Client: The target is a putative quinol monooxygenase from an unclassified Pseudomonas, possibly just one domain of it.

Target sequence: MSNAVHLLATLHAHPGHGPTLEAALRQLVPASRAEAGCLQYELHQDRDTPERFYMLEIWRSAAALEHHRQTEHFLRFGREHGHLLANFKLTYHTPLA

Starting nanobody: QVQLQESGGGLVQAGGSLRLSCAASGSTFGSSGLGWYRQAPGKEREFVAGINFYRRTKYADSVKGRFTISRDNAKNTVYLQMNSLKPEDTAVYYCAVNRRFLDDDTEYPESEFQYWGQGTQVTVSS

A model of the two together, with the target as the first chain:
Amino acid sequence: MSNAVHLLATLHAHPGHGPTLEAALRQLVPASRAEAGCLQYELHQDRDTPERFYMLEIWRSAAALEHHRQTEHFLRFGREHGHLLANFKLTYHTPLA
Amino acid sequence: QVQLQESGGGLVQAGGSLRLSCAASGSTFGSSGLGWYRQAPGKEREFVAGINFYRRTKYADSVKGRFTISRDNAKNTVYLQMNSLKPEDTAVYYCAVNRRFLDDDTEYPESEFQYWGQGTQVTVSS
């Protein structure tokens, strides 16, 4: 438990491409949650900026997160939908409460 | 462990074009960040271009508008298209892999790359 990785992925679609990015991210969610190392994988949309999405992720370990980034569902998302992104940021964080 | 092999270097006249390729073996690029660096005689190795998994690119100011980095993960290959070549582009060009999954804010410092090719010589004659 102390080696779990908590991260927030912020994904911002190009103008007008929010619904397409949402649909692609929705497909990624069940496959990612099915991974044994996945403790949390929740898709959120920004309340004020419809093209901005957040993936709230907890992985059992750094190795579990690395495995996730080598899965076919992850790599397929990047190949087929990465062009929809105007911006992509990873924020690693520590749970305090 | 990934092994990298550059190709496509050579001698070209100023104003010409070359396309460098870098093929990986041993393992795939996957979601890794990829870069090209170059080293001219008597100078330190310098960043040329980088590309993340989502194909967001960064370029050194000296090559912007002339060079284009691209990646083909199915072929496990990264490319550098070099147009409008100048004598100051003469260098050994290296491809490099950063195993980290890179976001769009990531810088491309040399120290963050774990795997490097042997290099390919590009010589631009005036």
């Amino acid at each position: 438990m102390s080696n779990a990785v908590h991260l927030l992925a912020t994904l911002h679609a190009h103008p007008g491409h929010g619904p397409t990015l949402e649909a692609a991210l929705r497909q990624l969610v069940p496959a990612s949650r099915a991974e044994a190392g996945c403790l949390q994988y929740e898709l959120h949309q920004d309340r004020d900026t419809p093209e901005r999405f957040y993936m709230l992720e907890i992985w059992r370990s750094a190795a579990a997160l690395e495995h996730h980034r080598q899965t076919e569902h992850f790599l397929r998302f990047g190949r087929e939908h990465g062009h929809l992104l105007a911006n992509f940021k990873l924020t690693y964080h520590t749970p305090l409460a | 462990q990934v092994q990298l092999q550059e190709s496509g270097g050579g001698l070209v006249q100023a104003g010409g074009s070359l396309r460098l390729s870098c093929a990986a073996s041993g393992s795939t690029f996957g979601s890794s960040g990829l870069g090209w660096y170059r080293q001219a005689p008597g100078k330190e190795r310098e960043f040329v271009a980088g590309i993340n998994f989502y194909r967001r690119t960064k370029y050194a100011d000296s090559v912007k508008g002339r060079f284009t980095i691209s990646r083909d993960n199915a072929k496990n290959t990264v490319y550098l298209q070099m147009n409008s070549l100048k004598p100051e582009d003469t260098a050994v060009y290296y491809c490099a892999v950063n195993r980290r999954f890179l976001d769009d804010d990531t810088e491309y410092p040399e120290s963050e790359f774990q795997y490097w090719g042997q290099g390919t010589q590009v010589t631009v004659s005036s």

Consultant: All structures and binding effects discussed here are predicted by computation, not measured in a laboratory.

Client: Numbering each chain sequentially, what does Glu107Pro in the nanobody's CDR3 do?

Consultant: It is predicted to be harmless, with no real gain. Neither glutamate nor proline makes lasting contact with the target, so the starting design remains our reference, the best so far.

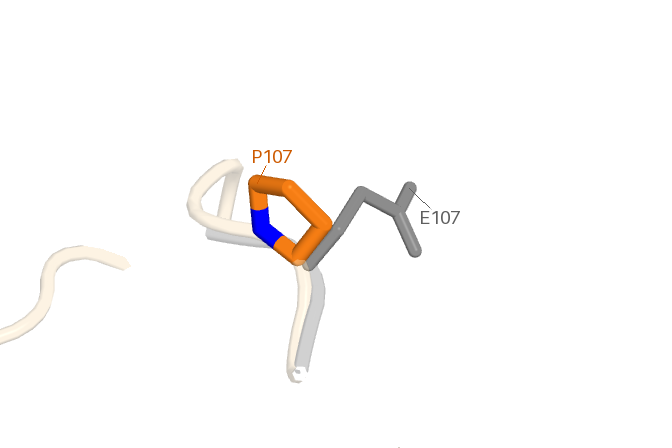
Glu107Pro, with no target residue near enough to draw; close-ups show old side chains in gray, new ones in orange and target residues in blue. Throughout, dashed lines are the polar contacts of just the one model drawn; only those that persist from model to model count as bonds in the text.

Client: What about Ser31Asn in CDR1?

Consultant: That comes out behind in the prediction and is dropped. Both residues hydrogen-bond to the backbone of target Arg69, so the contacts don't explain the loss. Asparagine may simply be less easily accommodated.

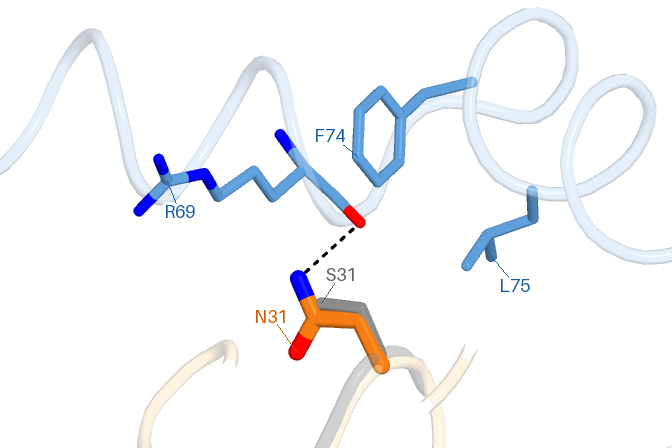
Ser31Asn beside target Arg69, Phe74 and Leu75.

Client: And Ser31Asp, Phe53Gly, Phe101Tyr and Asp103Asn together?

Consultant: They are predicted to diminish binding, so the reference stays. The nanobody docks differently, with none of these positions holding the target. Besides Ser31's hydrogen bond, it loses Phe53's packing against target Phe74, Leu75 and Gly78, and Phe101's against target Arg69, Phe74, Phe88 and Leu90. Asp103 also lets go of the target strand from Phe88 to Leu90. No single substitution can be blamed.

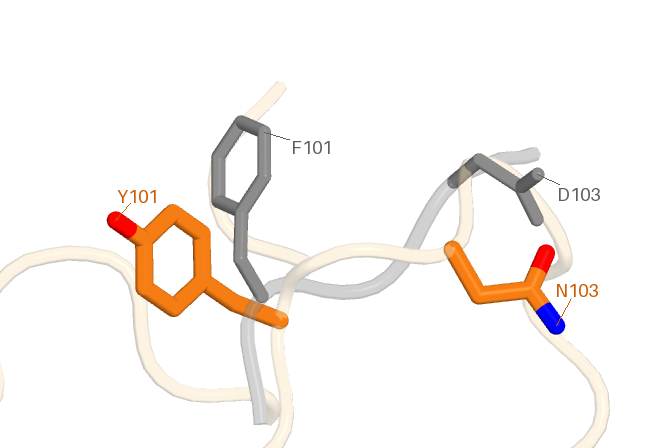
Phe101Tyr and Asp103Asn, with the old binder overlaid on the new pose and no target residue within drawing range.

Client: How does Arg56Leu in CDR2 fare?

Consultant: It is predicted to boost binding, and this candidate becomes the reference. Arginine hydrogen-bonds to the backbone of target Ala86, whereas leucine packs against target Asn87. A compact, nonpolar side chain probably settles against this strand at less cost than a long, charged one that is flexible and strongly hydrated.

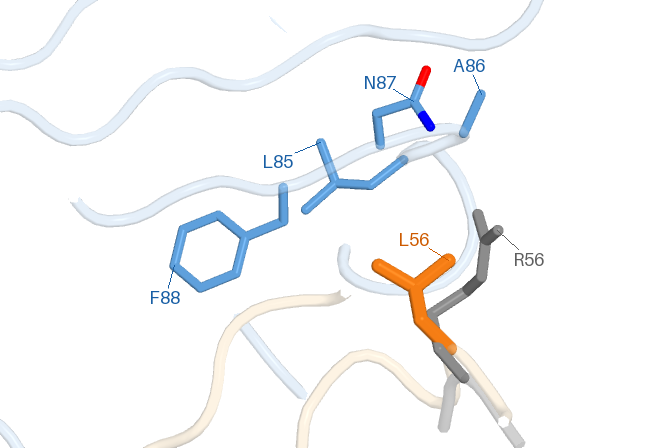
Arg56Leu with target Leu85, Ala86, Asn87 and Phe88.

Client: What happens with Phe53Val, also in CDR2?

Consultant: It is predicted to destabilize the complex severely and is not kept. The reference's ring lies against Phe74, Leu75 and Gly78 on a target helix, but with valine no reliable docking emerges. Valine is hydrophobic too, so the patch likely needs the ring's reach and broad face.

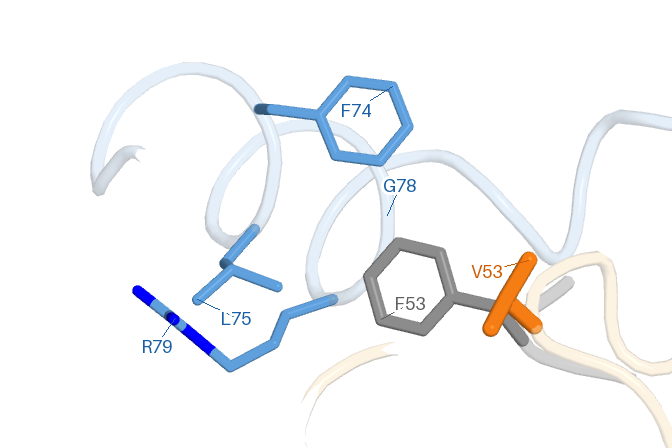
Phe53Val overlaid on the earlier pose, with target Phe74, Leu75, Gly78 and Arg79.

Client: Suppose we combine Arg55Gln, Leu56Tyr, Phe101Trp and Asp104Tyr?

Consultant: That candidate falls far behind in the prediction, with no trustworthy pose, and is discarded. In the reference, Arg55 only grazes the target, but Leu56 and Phe101 pack against it, and Asp104 hydrogen-bonds to target Asn87 and the backbone of target Phe88. Bulkier rings may crowd these sites, though their separate effects are unknown.

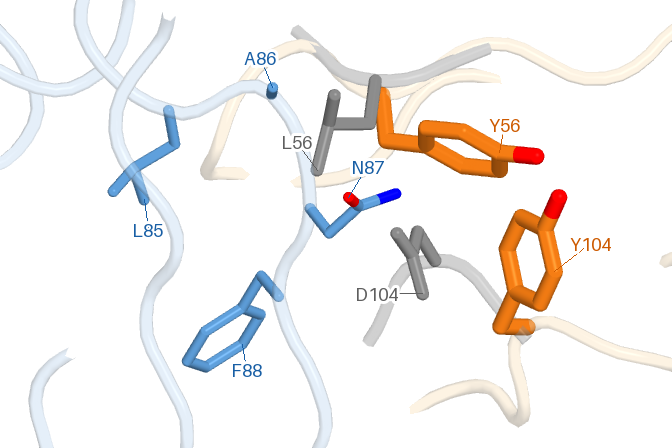
Asp104Tyr and Leu56Tyr overlaid on the earlier pose, with target Leu85, Ala86, Asn87 and Phe88.

Client: And Tyr54Leu, Phe101Asn, Asp103Thr and Asp104Thr?

Consultant: The set is predicted to be very harmful, leaving the reference unchanged. Tyr54 normally nestles among target Phe77, Gly78, Gly82, Leu85 and Phe88, while Asp103 forms a salt bridge with target Lys89. No convincing complex appears, plausibly because aromatic packing and charge pairing are removed at once.

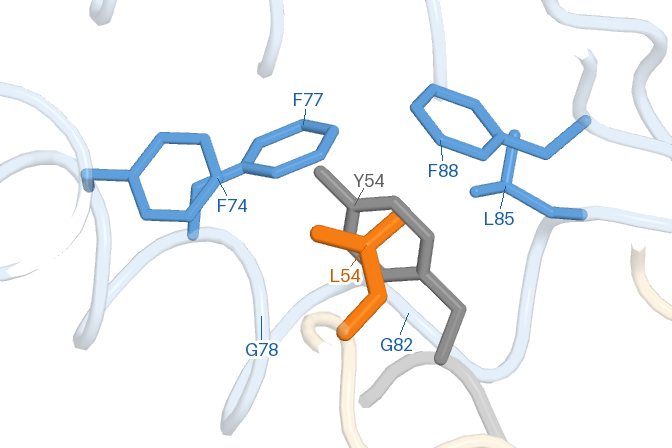
Tyr54Leu with target Phe74, Phe77, Gly78, Gly82, Leu85 and Phe88.

Client: What about Thr57Ala in CDR2 with Phe101Leu in CDR3?

Consultant: The pair is predicted to stabilize the complex, and both substitutions enter the reference. Position 57 stays clear of the target either way. Leu101 packs against target Arg69, Phe74, Phe88 and Leu90, just as phenylalanine does, so this largely hydrophobic site doesn't require a ring. Leucine may fit more comfortably, but the gain could come from either substitution.

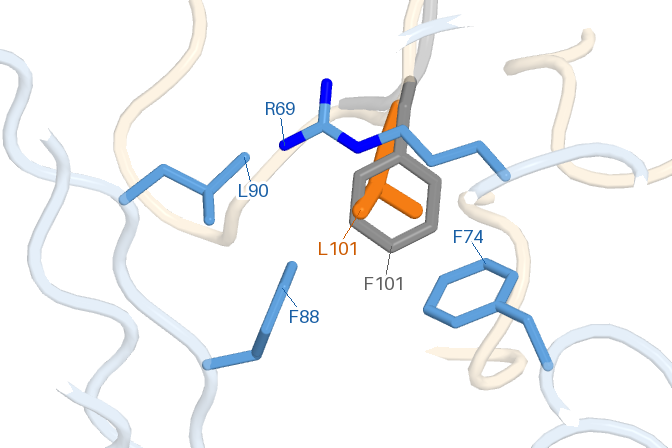
Phe101Leu among target Arg69, Phe74, Phe88 and Leu90.

Client: How do Phe53Tyr, Tyr54Arg, Leu101Arg and Asp105Trp do?

Consultant: They are predicted to diminish binding sharply, and none is retained. The nanobody shifts pose and all these positions lose their hold, including Asp105's salt bridge to target Lys89. Placing arginines in hydrophobic sites is a likely cause, though this candidate cannot establish it.

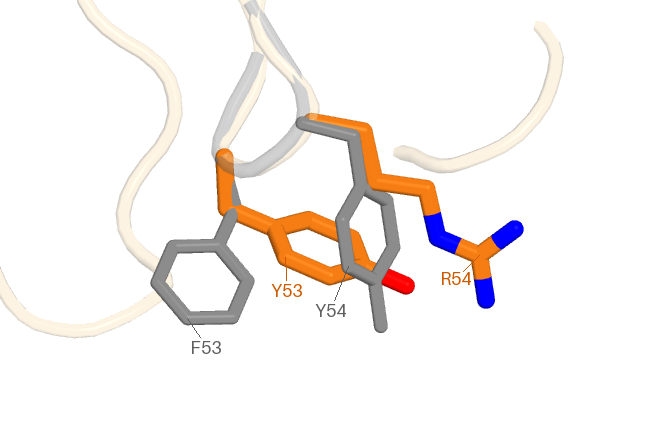
Tyr54Arg and Phe53Tyr, with the old binder overlaid on the new pose and no target residue close enough to show.

Client: What do you expect from Gly30Val in CDR1 with Asp103Gly?

Consultant: A large loss of predicted binding, so we keep the reference. Position 30 only brushes target Leu75, before and after. Gly103 gives up aspartate's packing along the target strand, its salt bridge to Lys89 and its hydrogen bond to the Leu90 backbone. Binder Leu101 also leaves target Leu90, and binder Asp104 leaves target Asn87, although binder Arg100 now packs against target Tyr92. This suggests Asp103 anchors the loop, but Val30 may contribute to the loss.

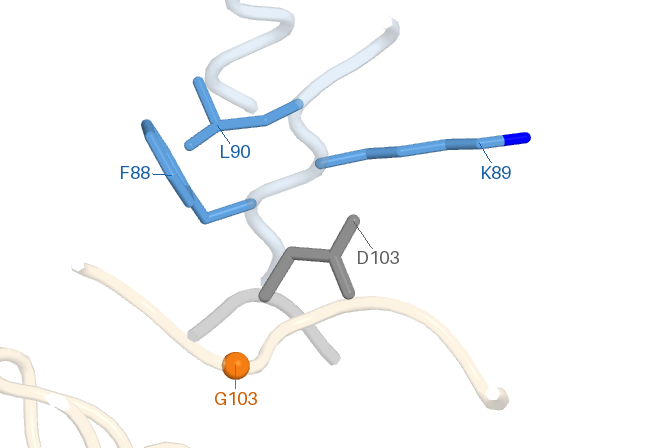
Asp103Gly beside target Phe88, Lys89 and Leu90.

Client: And Asn52His, Arg55Met, Asp103Gln and Asp105Ala?

Consultant: This candidate is predicted to destabilize the complex greatly and is set aside. Its docking is uncertain. Asn52 and Arg55 hardly meet the target in the reference, whereas both aspartates pair with target Lys89, making their lost negative charge the leading suspect.

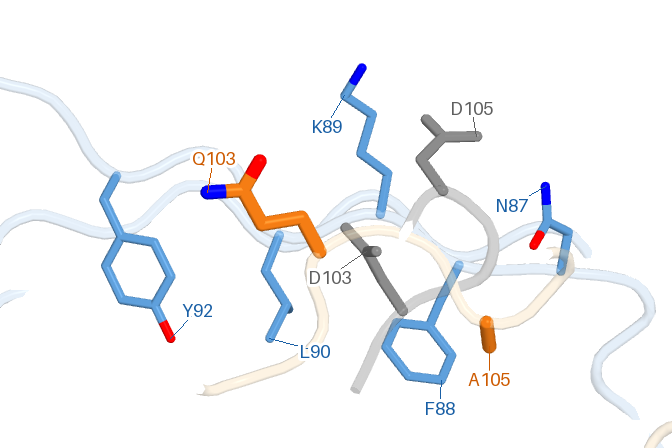
Asp103Gln and Asp105Ala with target Asn87, Phe88, Lys89, Leu90 and Tyr92.

Client: What does Tyr54Val do alone?

Consultant: It comes out far behind in the prediction, so tyrosine stays. Valine still touches target Gly82, Leu85 and Phe88 but no longer reaches Phe77 or Gly78. Binder Ser31 picks up packing against target Phe74, evidently without compensating. Glycines leave room on a helix surface, and a ring probably fills that hollow better.

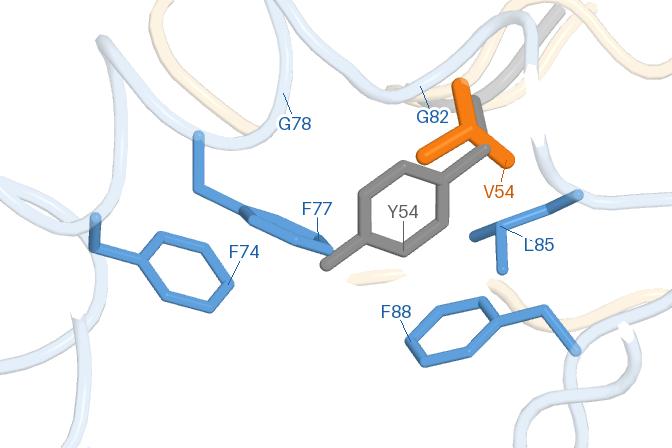
Tyr54Val with target Phe74, Phe77, Gly78, Gly82, Leu85 and Phe88.

Client: What about Leu102Val in CDR3?

Consultant: Predicted binding is essentially unchanged, and the reference stands. Either side chain just skims target Phe88. Elsewhere, binder Ser31 packs against target Phe74 and binder Arg55 hydrogen-bonds to the backbone of target Gly78, without a net benefit.

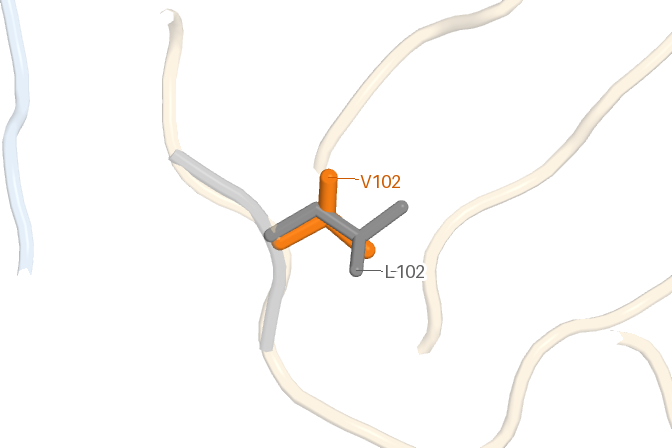
Leu102Val, with no target residue near enough to draw.

Client: And Ser31Gln?

Consultant: It is predicted to be very harmful and is left out. In the current reference, serine sits lightly against target Arg69, Phe74 and Leu75; glutamine yields no dependable pose. Together with the asparagine result, this suggests there is little room here.

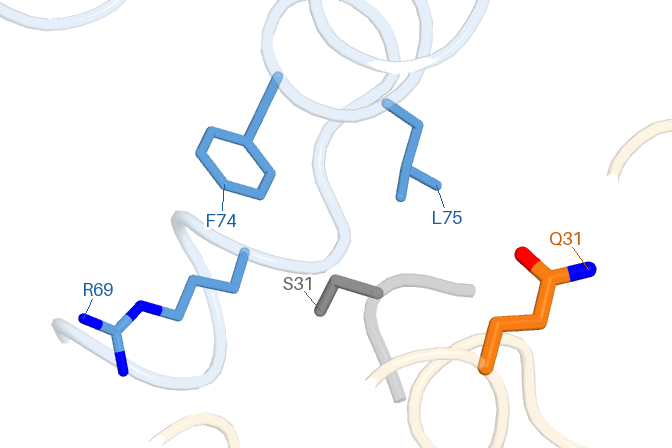
Ser31Gln overlaid on the earlier pose, with target Arg69, Phe74 and Leu75.

Client: How about Ser31Trp with Leu56Val?

Consultant: The pair is predicted to diminish binding drastically, with no credible docking, so neither is adopted. Tryptophan may overfill serine's place, while the shorter valine could lose leucine's packing against target Asn87. Their effects can't be separated.

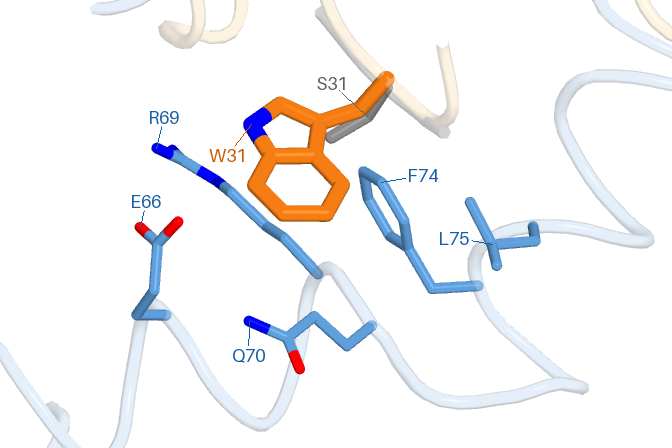
Ser31Trp with target Glu66, Arg69, Gln70, Phe74 and Leu75.

Client: What about Tyr54Phe, Arg55Gly, Asn98Ser and Asp104Ser?

Consultant: Together they are predicted to be helpful, and all enter the reference. Phe54 keeps tyrosine's packing partners, so the hydroxyl appears dispensable. Gly55 gives up only glancing contact with target Arg79 and His83, and position 98 in CDR3 remains off the interface. Ser104 loses aspartate's contacts with target Asn87 and its packing on target Phe88, but keeps the hydrogen bonding to Phe88's backbone. Binder Leu56 now also packs against Phe88. A snugger hydrophobic fit may explain the gain, though no substitution can be credited alone.

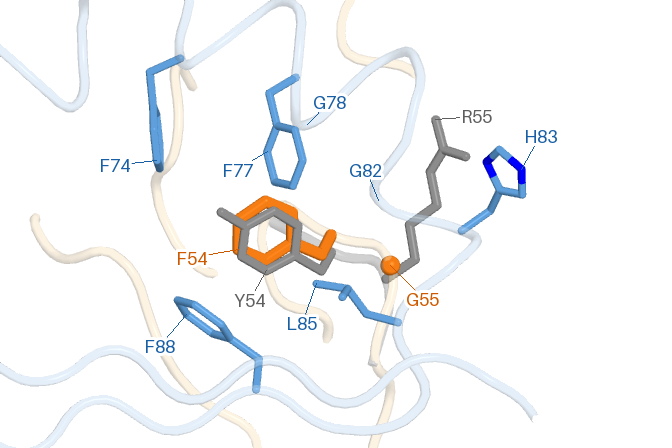
Tyr54Phe and Arg55Gly with target Phe74, Phe77, Gly78, Gly82, His83, Leu85 and Phe88.

Client: Which design is best overall?

Consultant: That last candidate, which comes out far ahead of the start in the prediction, with a confidently modelled interface. It carries Tyr54Phe, Arg55Gly, Arg56Leu, Thr57Ala, Asn98Ser, Phe101Leu and Asp104Ser.

Final sequence: QVQLQESGGGLVQAGGSLRLSCAASGSTFGSSGLGWYRQAPGKEREFVAGINFFGLAKYADSVKGRFTISRDNAKNTVYLQMNSLKPEDTAVYYCAVSRRLLDSDTEYPESEFQYWGQGTQVTVSS

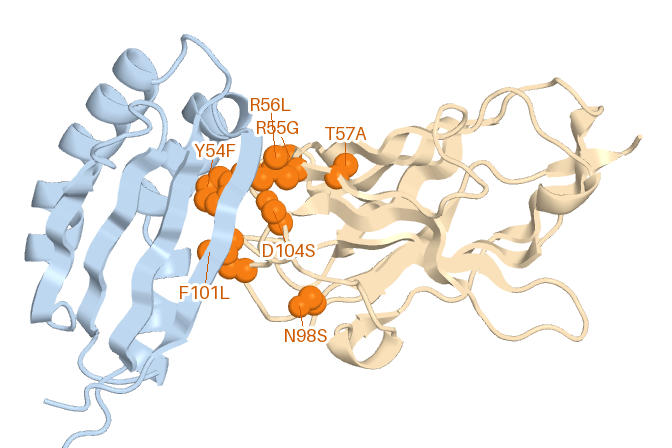
The final complex, with the target pale blue, the binder pale orange and side chains that differ from the start as orange spheres.

Client: So what does this target want from a binder?

Consultant: The predictions favor hydrophobic coverage of the target's helix and neighboring strand. That means aromatic rings at binder positions 53 and 54, against target Phe74 through Phe88, with leucine at 56 along target Leu85 to Phe88 and leucine at 101 between target Phe74, Phe88 and Leu90. They also favor a small serine at binder 31 beside target Arg69, aspartates at 103 and 105 pairing with target Lys89, and backbone hydrogen bonding from 104 to target Phe88, which serine preserves.

They argue against enlarging residue 31 or shrinking either ring to valine. Less certainly, since the evidence comes from combined substitutions, they disfavor putting charge into the hydrophobic sites at 54 and 101 or removing the acidic partners of target Lys89.